The starting design was a 63-residue minibinder that laid two helices against a predicted chemical agent resistance protein from Clostridium.

Target sequence: MGIMIKKTEDMDFIGDNDLLRKILIELQWDTNSGNKDIDLDIAAFCLGKGGKVHKDSDFVFYNNLKHPSGAVEHLGDNLLGDGKGEQIIVDLAYVPSDICNITFAAAIYRAGVKNQKFGQGISCYIRIVNANNNQELLKYDLSEKFSDETAVVIGELYKYIRTWKFGEINKGVKGGLAVLCEEFGVNYTQSND

Starting binder: MDLEEFDLSYLSKEDREISERFYNRIQRRLEDNKGTPGYEENEKEYVKFFRKFIERRKKAEKQ

Predicted starting complex, target first:
Amino acid sequence: MGIMIKKTEDMDFIGDNDLLRKILIELQWDTNSGNKDIDLDIAAFCLGKGGKVHKDSDFVFYNNLKHPSGAVEHLGDNLLGDGKGEQIIVDLAYVPSDICNITFAAAIYRAGVKNQKFGQGISCYIRIVNANNNQELLKYDLSEKFSDETAVVIGELYKYIRTWKFGEINKGVKGGLAVLCEEFGVNYTQSND
Amino acid sequence: MDLEEFDLSYLSKEDREISERFYNRIQRRLEDNKGTPGYEENEKEYVKFFRKFIERRKKAEKQ
């Protein structure tokens, strides 16, 4: 059975006189809850009108760091990280016209091999930043209600009239990234994920 | 990728340790995915990531 992604209340991105162009999505976690070798990844699914990728390269993650358009790029950790942070940047001006939605997920890297789950007290949060002026647009905690999930749908960027909006989802996924890839039409071949 | 190819001499002990943790995360992913299509291009991107990360740490220490 595929995952059902339910949208809740959406957040408008509102700029003053400038269009919102570059969005930074940051995932940060800590290990003070006892699981010291937790390693998370952030990923993005660039989806068309049917809620599917057009091809596997529309899935941006640790093994496909740049979308072919140049619009979506996995950046790894940044200056503020201590090796426990992940980032994706989106340049909305370069998003191809046939991509209507960019859905973000967090996943435990090689969760199956390490027998790790979000319910094991992983503390993490998401920041959404306007990368043009470093304005924090949104910050929220992830993982409070999970048990045996190994991935979480963070939220989505989607087109609305002449702007982009961000919708929070924050929903755990049993079966990890592989289930999300099946849902979004990505041919995902990583074993033991 | 080889850690010795990067100049870490400008970093404090703490920042070197942080940089080595990030390096180890990168190496784990590279080794786990060796031989997959696009590996060579992916490795080049990881080298850029680590270089940018080191440069950001250097700038933070100047402030």
């Amino acid at each position: 059975m595929g995952i059902m992604i339910k949208k809740t209340e959406d957040m408008d991105f509102i700029g003053d006189n400038d269009l919102l162009r570059k969005i930074l999505i940051e995932l940060q976690w800590d290990t003070n809850s006892g699981n010291k070798d937790i390693d998370l990844d952030i990923a993005a699914f660039c989806l068309g009108k049917g809620g599917k990728v057009h091809k596997d390269s529309d899935f941006v993650f640790y093994n496909n760091l740049k979308h072919p358009s140049g619009a979506v790029e996995h950046l790894g950790d940044n200056l503020l990280g201590d090796g426990k942070g992940e980032q994706i940047i989106v340049d909305l001006a370069y998003v191809p016209s046939d991509i209507c939605n960019i859905t973000f997920a967090a996943a435990i890297y090689r969760a199956g091999v390490k027998n790790q789950k979000f319910g094991q007290g992983i503390s993490c949060y998401i920041r959404i930043v306007n990368a043009n002026n470093n304005q924090e647009l949104l910050k929220y905690d992830l993982s409070e209600k999970f048990s045996d999930e190994t991935a979480v749908v963070i939220g989505e960027l989607y087109k609305y009239i002449r702007t982009w909006k961000f919708g929070e989802i924050n929903k755990g996924v049993k079966g990890g990234l592989a289930v999300l890839c099946e849902e979004f039409g990505v041919n995902y071949t990583q074993s033991n994920d | 990728m080889d850690l010795e190819e990067f100049d870490l001499s400008y970093l404090s002990k703490e920042d070197r340790e942080i940089s080595e943790r990030f390096y180890n995360r990168i190496q784990r992913r590279l080794e786990d995915n060796k031989g997959t299509p696009g590996y060579e291009e992916n490795e080049k991107e990881y080298v850029k990531f680590f270089r940018k990360f080191i440069e950001r740490r250097k700038k933070a220490e100047k402030q």

Helix 1 presented arginines to the target's acidic Asp39, Asp41 and Glu86, while helix 2 ran past the target's Leu65, Leu75 and Leu79. All structures and effects described here are model predictions, plausible but never verified by measurement.

## Candidate 1: R21Q, R29E

The binder's Arg21 hydrogen-bonded to the target's Asp82 backbone, while Arg29 formed salt bridges with Asp39 and Asp41 and lay against Tyr62 and Tyr109. Together, R21Q and R29E were predicted to be unfavorable for binding. No reliable pose emerged. A glutamate facing two aspartates would probably be repelled, though either swap could have contributed.

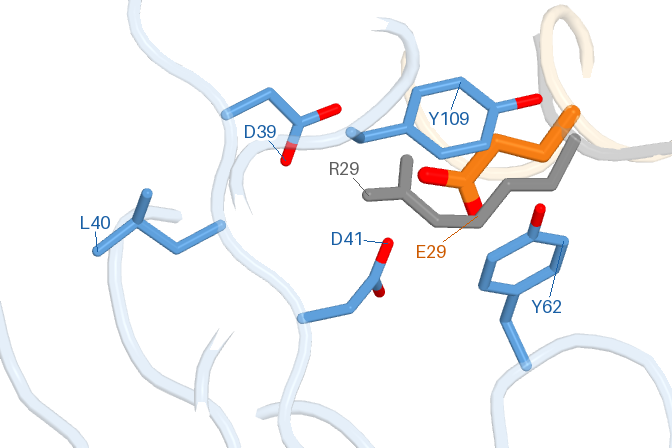
R29E, overlaid on the earlier pose near the target's Asp39 and Asp41, with the old side chain gray, the new one orange and target residues blue. Only one of the repeated predictions is pictured each time, with dashes for its possible hydrogen bonds; a bond that most other predictions lack is treated as absent in the text.

## Candidate 2: R56F

Arg56, on the binder's second helix, rested on the target's Leu79. The binder bearing R56F was predicted to engage the target more tightly than the starting design, and became the current lead. Phe56 covered both Leu79 and Leu80, and the binder's Arg57 gained a hydrogen bond to the Leu80 backbone. An aromatic ring presumably suited these greasy side chains better than a charge did.

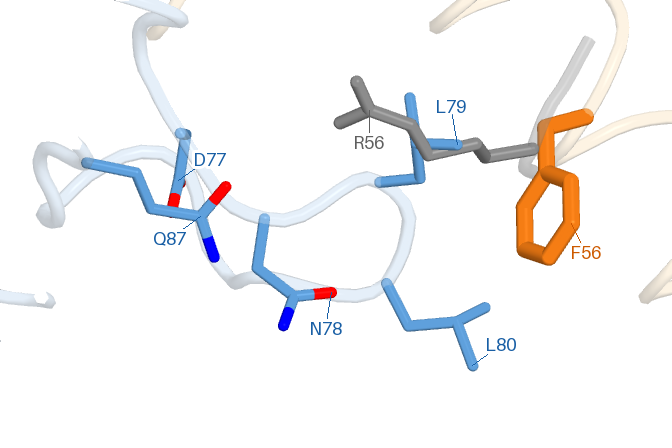
R56F beside the target's Leu79 and Leu80.

## Candidate 3: R25F

The binder's Arg25 lay against the target's Trp29, paired with Asp39 and Glu86, and hydrogen-bonded to the Leu40 backbone. Swapped into the current lead, R25F severely impaired predicted binding. The model could not place this binder with confidence, probably because phenylalanine offers neither a charge nor a hydrogen-bond donor to that acidic site.

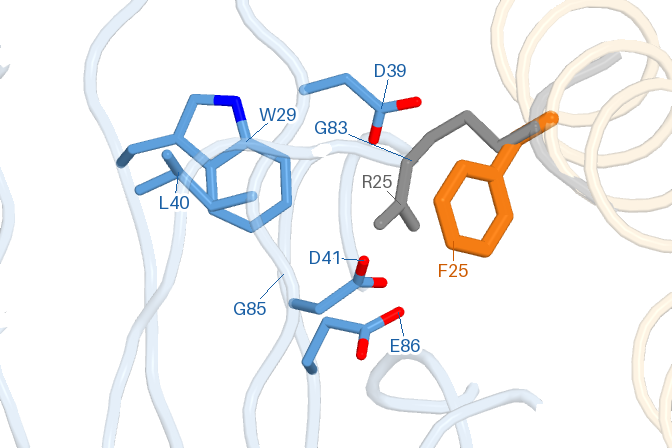
R25F, overlaid on the earlier pose near the target's Trp29, Asp39 and Glu86.

## Candidate 4: F49R

The binder's Phe49 sat on the target's Leu75. F49R was computed to be favorable and was carried forward. Arg49 kept that contact and reached the target's Leu65, Glu73 (by a salt bridge) and His74 (by a backbone hydrogen bond). Its aliphatic stem apparently served the leucines while its tip found polar partners.

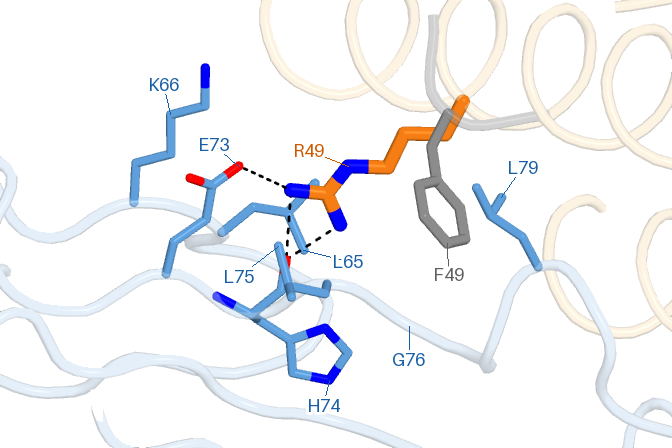
F49R among the target's Leu65, Glu73, His74 and Leu75.

## Candidate 5: R25K, E45K, A60W

Here the binder's Arg25 bridged the target's Asp39 and Glu86, Glu45 paired with the target's Lys66, and Ala60 grazed its Leu80. The binder bearing R25K, E45K and A60W was predicted to bind far less tightly than the current lead. Its placement was uncertain. Lysine may not reproduce arginine's branched hydrogen bonding, and Lys45 could repel Lys66, but the swaps were not separated.

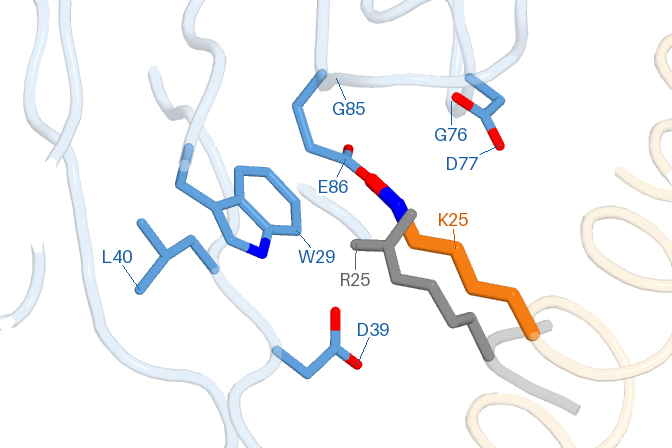
R25K near the target's Trp29, Asp39 and Glu86.

## Candidate 6: F22N, R25Y, R29L

The binder's Phe22 touched the target's Asp77, while Arg25 and Arg29 engaged the acidic cluster around Asp39. Introduced together, F22N, R25Y and R29L sharply weakened modelled binding. No dependable pose was found, plausibly because the cluster had lost both of these positive partners.

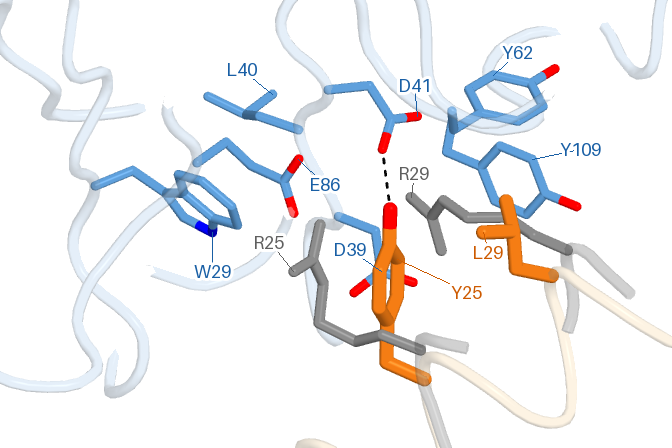
R25Y and R29L near the target's Asp39, Asp41 and Glu86.

## Candidate 7: R28A, N33Y, G38N

The binder's Arg28 paired with the target's Asp39, Asn33 touched its Asn63, and Gly38 had no steady partner. R28A, N33Y and G38N were jointly predicted to be favorable, and all were kept. Tyr33 spread across the target's Phe61, Tyr62, Asn63 and Gln190. Ala28 nestled against the target's Tyr109, hydrogen-bonding through its own backbone, while Asn38 made no lasting contact. The broader packing may have outweighed the lost salt bridge, though no single swap could be credited.

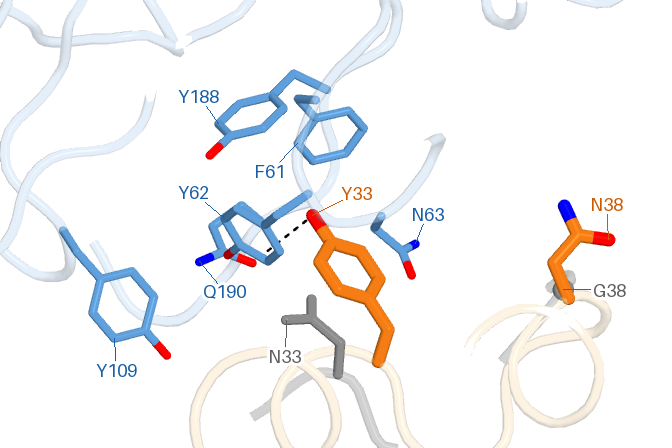
N33Y and G38N with the target's Phe61, Tyr62, Asn63 and Gln190.

## Candidate 8: R29I

The binder's Arg29 still linked the target's Asp39 and Asp41 beside Tyr62 and Tyr109. The binder bearing R29I was expected to engage the target far more weakly than the current lead, and had no trustworthy pose. This lone swap suggested that hydrophobic bulk near the tyrosines could not replace arginine's reach and charge.

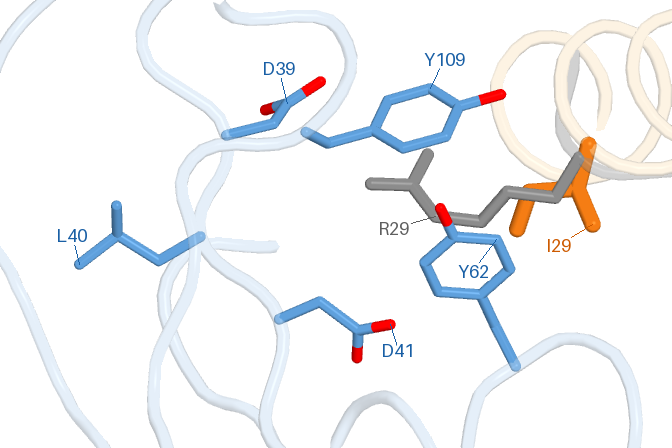
R29I near the target's Asp39, Asp41, Tyr62 and Tyr109.

## Candidate 9: R29T, N42R, R49N

The binder's Arg29 held the target's aspartate pair, Asn42 hydrogen-bonded to its Asn63, and Arg49 contacted its Glu73, His74 and Leu75. In the current lead, R29T, N42R and R49N greatly impaired predicted binding. The docking was unreliable. Losing Arg29 might have sufficed, so little could be concluded about the other positions.

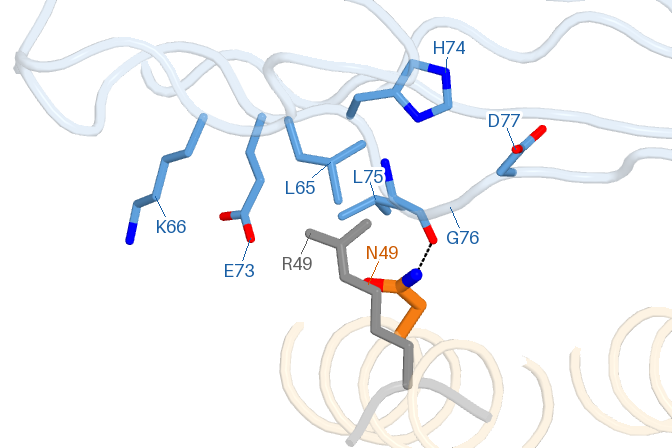
R49N near the target's Glu73, His74 and Leu75.

## Candidate 10: I18K, R29F, N42H

The binder's Ile18 leaned on the target's Asp82, with Arg29 and Asn42 engaged as before. I18K, R29F and N42H were computed to be strongly unfavorable, with no convincing pose. A ring at position 29 might suit the target's tyrosines but would leave its aspartates uncompensated, a likely contributor.

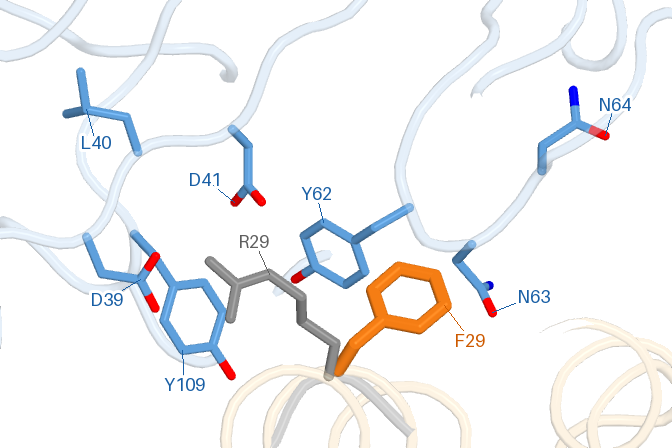
R29F, overlaid on the earlier pose near the target's Asp39, Asp41, Tyr62 and Tyr109.

## Candidate 11: I18N, F22N, R25K

The binder's Ile18 touched the target's Asp82, Phe22 brushed Asp77, and Arg25 kept its usual partners. The binder bearing I18N, F22N and R25K was predicted to bind much less tightly than the current lead. Asn18 found the target's Gly81 backbone and Asn22 its Leu79. Lys25 retained the Asp39 salt bridge and bonded to the Gly83 backbone, but lost Trp29, Leu40 and Glu86, suggesting that charge alone was insufficient. Helix 2 also lost contacts with the target's Leu79 and Leu80.

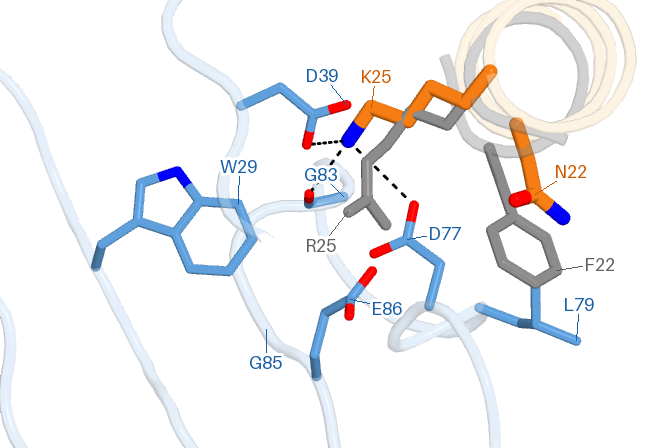
R25K and F22N near the target's Asp39, Asp77, Leu79 and Gly83.

## Candidate 12: R25I, Y33F, E45S

Besides Arg25 at the acidic cluster, this candidate changed the binder's Tyr33, on the target's Phe61 and Tyr62, and Glu45, against its Leu65 and Lys66. Together, R25I, Y33F and E45S greatly reduced predicted binding. Phe33 preserved the tyrosine's contacts, but Ile25 only skimmed the target's Asp39 and Gly83, and Ser45 scarcely reached Leu65. The binder's Arg49 also lost its salt bridge. The missing Arg25 network seemed the likeliest cause.

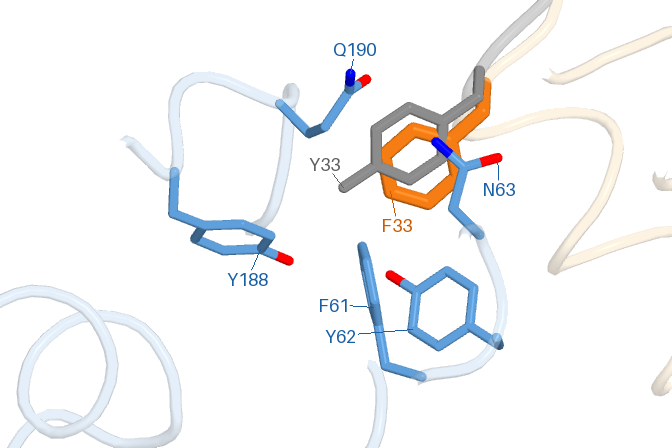
Y33F beside the target's Phe61, Tyr62, Asn63 and Gln190.

## Candidate 13: I26Y, V47A, E55A

The binder's Ile26, Val47 and Glu55 had no steady contact with the target. I26Y, V47A and E55A were predicted to be favorable and joined the current lead. The replacements made no steady contact either, although the binder's Phe22 now lay along the target's Gly81, Asp82 and Gly83. The helices may have settled differently, but the contacts offered no direct explanation.

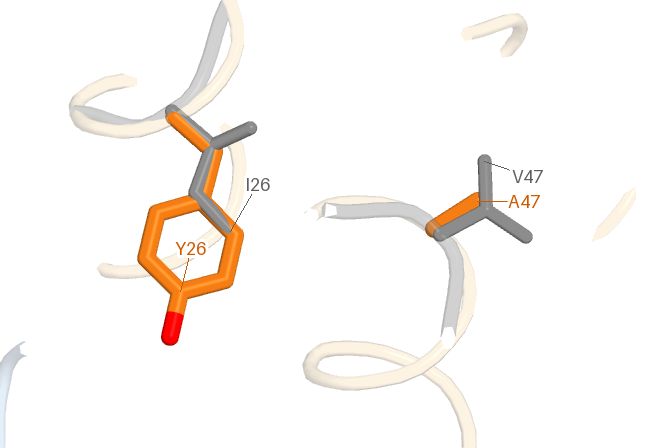
I26Y and V47A, with no target residue near enough to draw.

## Candidate 14: E45V, F50I

The binder's Glu45 now touched the target's Leu65 close to the like-charged Glu73, while Phe50 had no steady target partner. The binder bearing E45V and F50I was predicted to engage the target more tightly than the current lead, and replaced it. Val45 stayed on Leu65, joined by the binder's Asn42, and Ile50 remained out of contact. Relief of charge repulsion may have helped, although the swaps were not isolated, and the binder lost Arg49's salt bridge and some Phe22 packing.

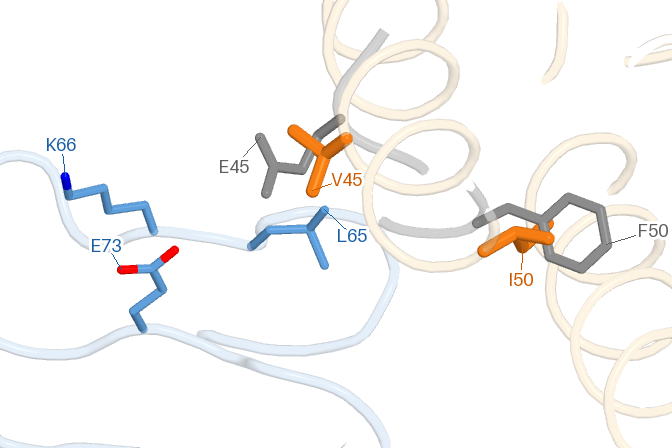
E45V and F50I with the target's Leu65, Lys66 and Glu73.

## Candidate 15: T36S

Thr36, in the binder's connecting loop, only grazed the target's Asn63. Swapped into the current lead, T36S left predicted binding essentially unchanged and was not kept. Ser36 made the same glancing contact, so the methyl group probably contributed little.

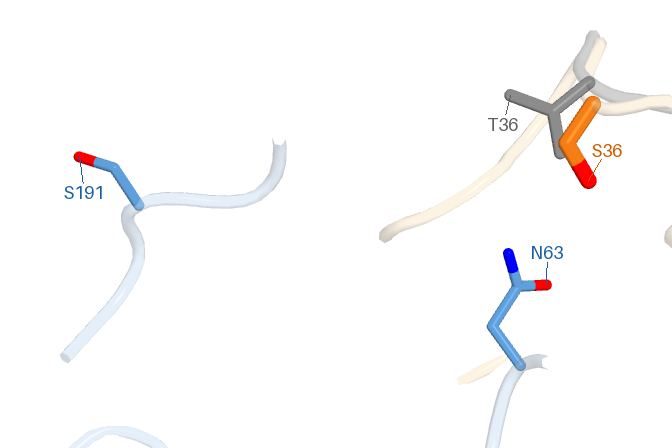
T36S near the target's Asn63 and Ser191.

## What the predictions favor

The best design was candidate 14, confidently posed and predicted to bind far better than the start. It carried I26Y, R28A, N33Y, G38N, E45V, V47A, F49R, F50I, E55A and R56F.

Final binder: MDLEEFDLSYLSKEDREISERFYNRYQARLEDYKGTPNYEENEKVYAKRIRKFIAFRKKAEKQ

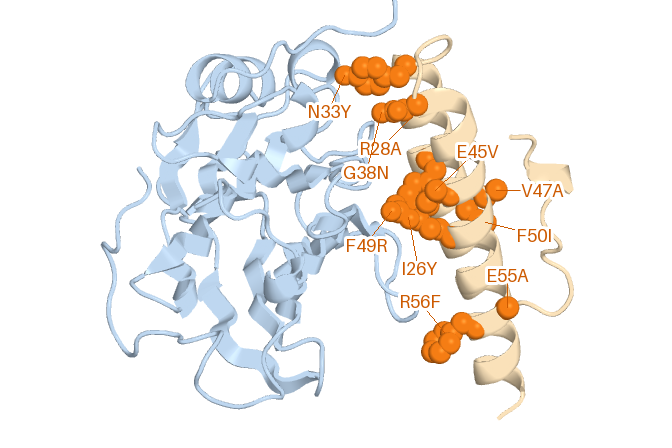
The final complex, with the target pale blue, the binder pale orange and the changed side chains as orange spheres.

Above all, the predictions favored arginines at binder positions 25 and 29, facing the target's Asp39, Asp41 and Glu86. Around them, they favored an aromatic ring at 33 against the target's Phe61 and Tyr62, and a phenylalanine at 56 over its Leu79 and Leu80. Position 49 suited an arginine, able to lie on the target's Leu75 and hydrogen-bond to the nearby backbone. The binder's Asp32, Asn42 and Tyr46 supplied further hydrogen bonds around the target's Tyr62, Asn63 and Tyr109. Alanine at 28 and valine at 45 fitted well, though both arrived with other swaps.

The thing to avoid was replacing Arg25 or Arg29. Every candidate that did so was predicted to bind more weakly, including those that kept the charge at 25 with lysine.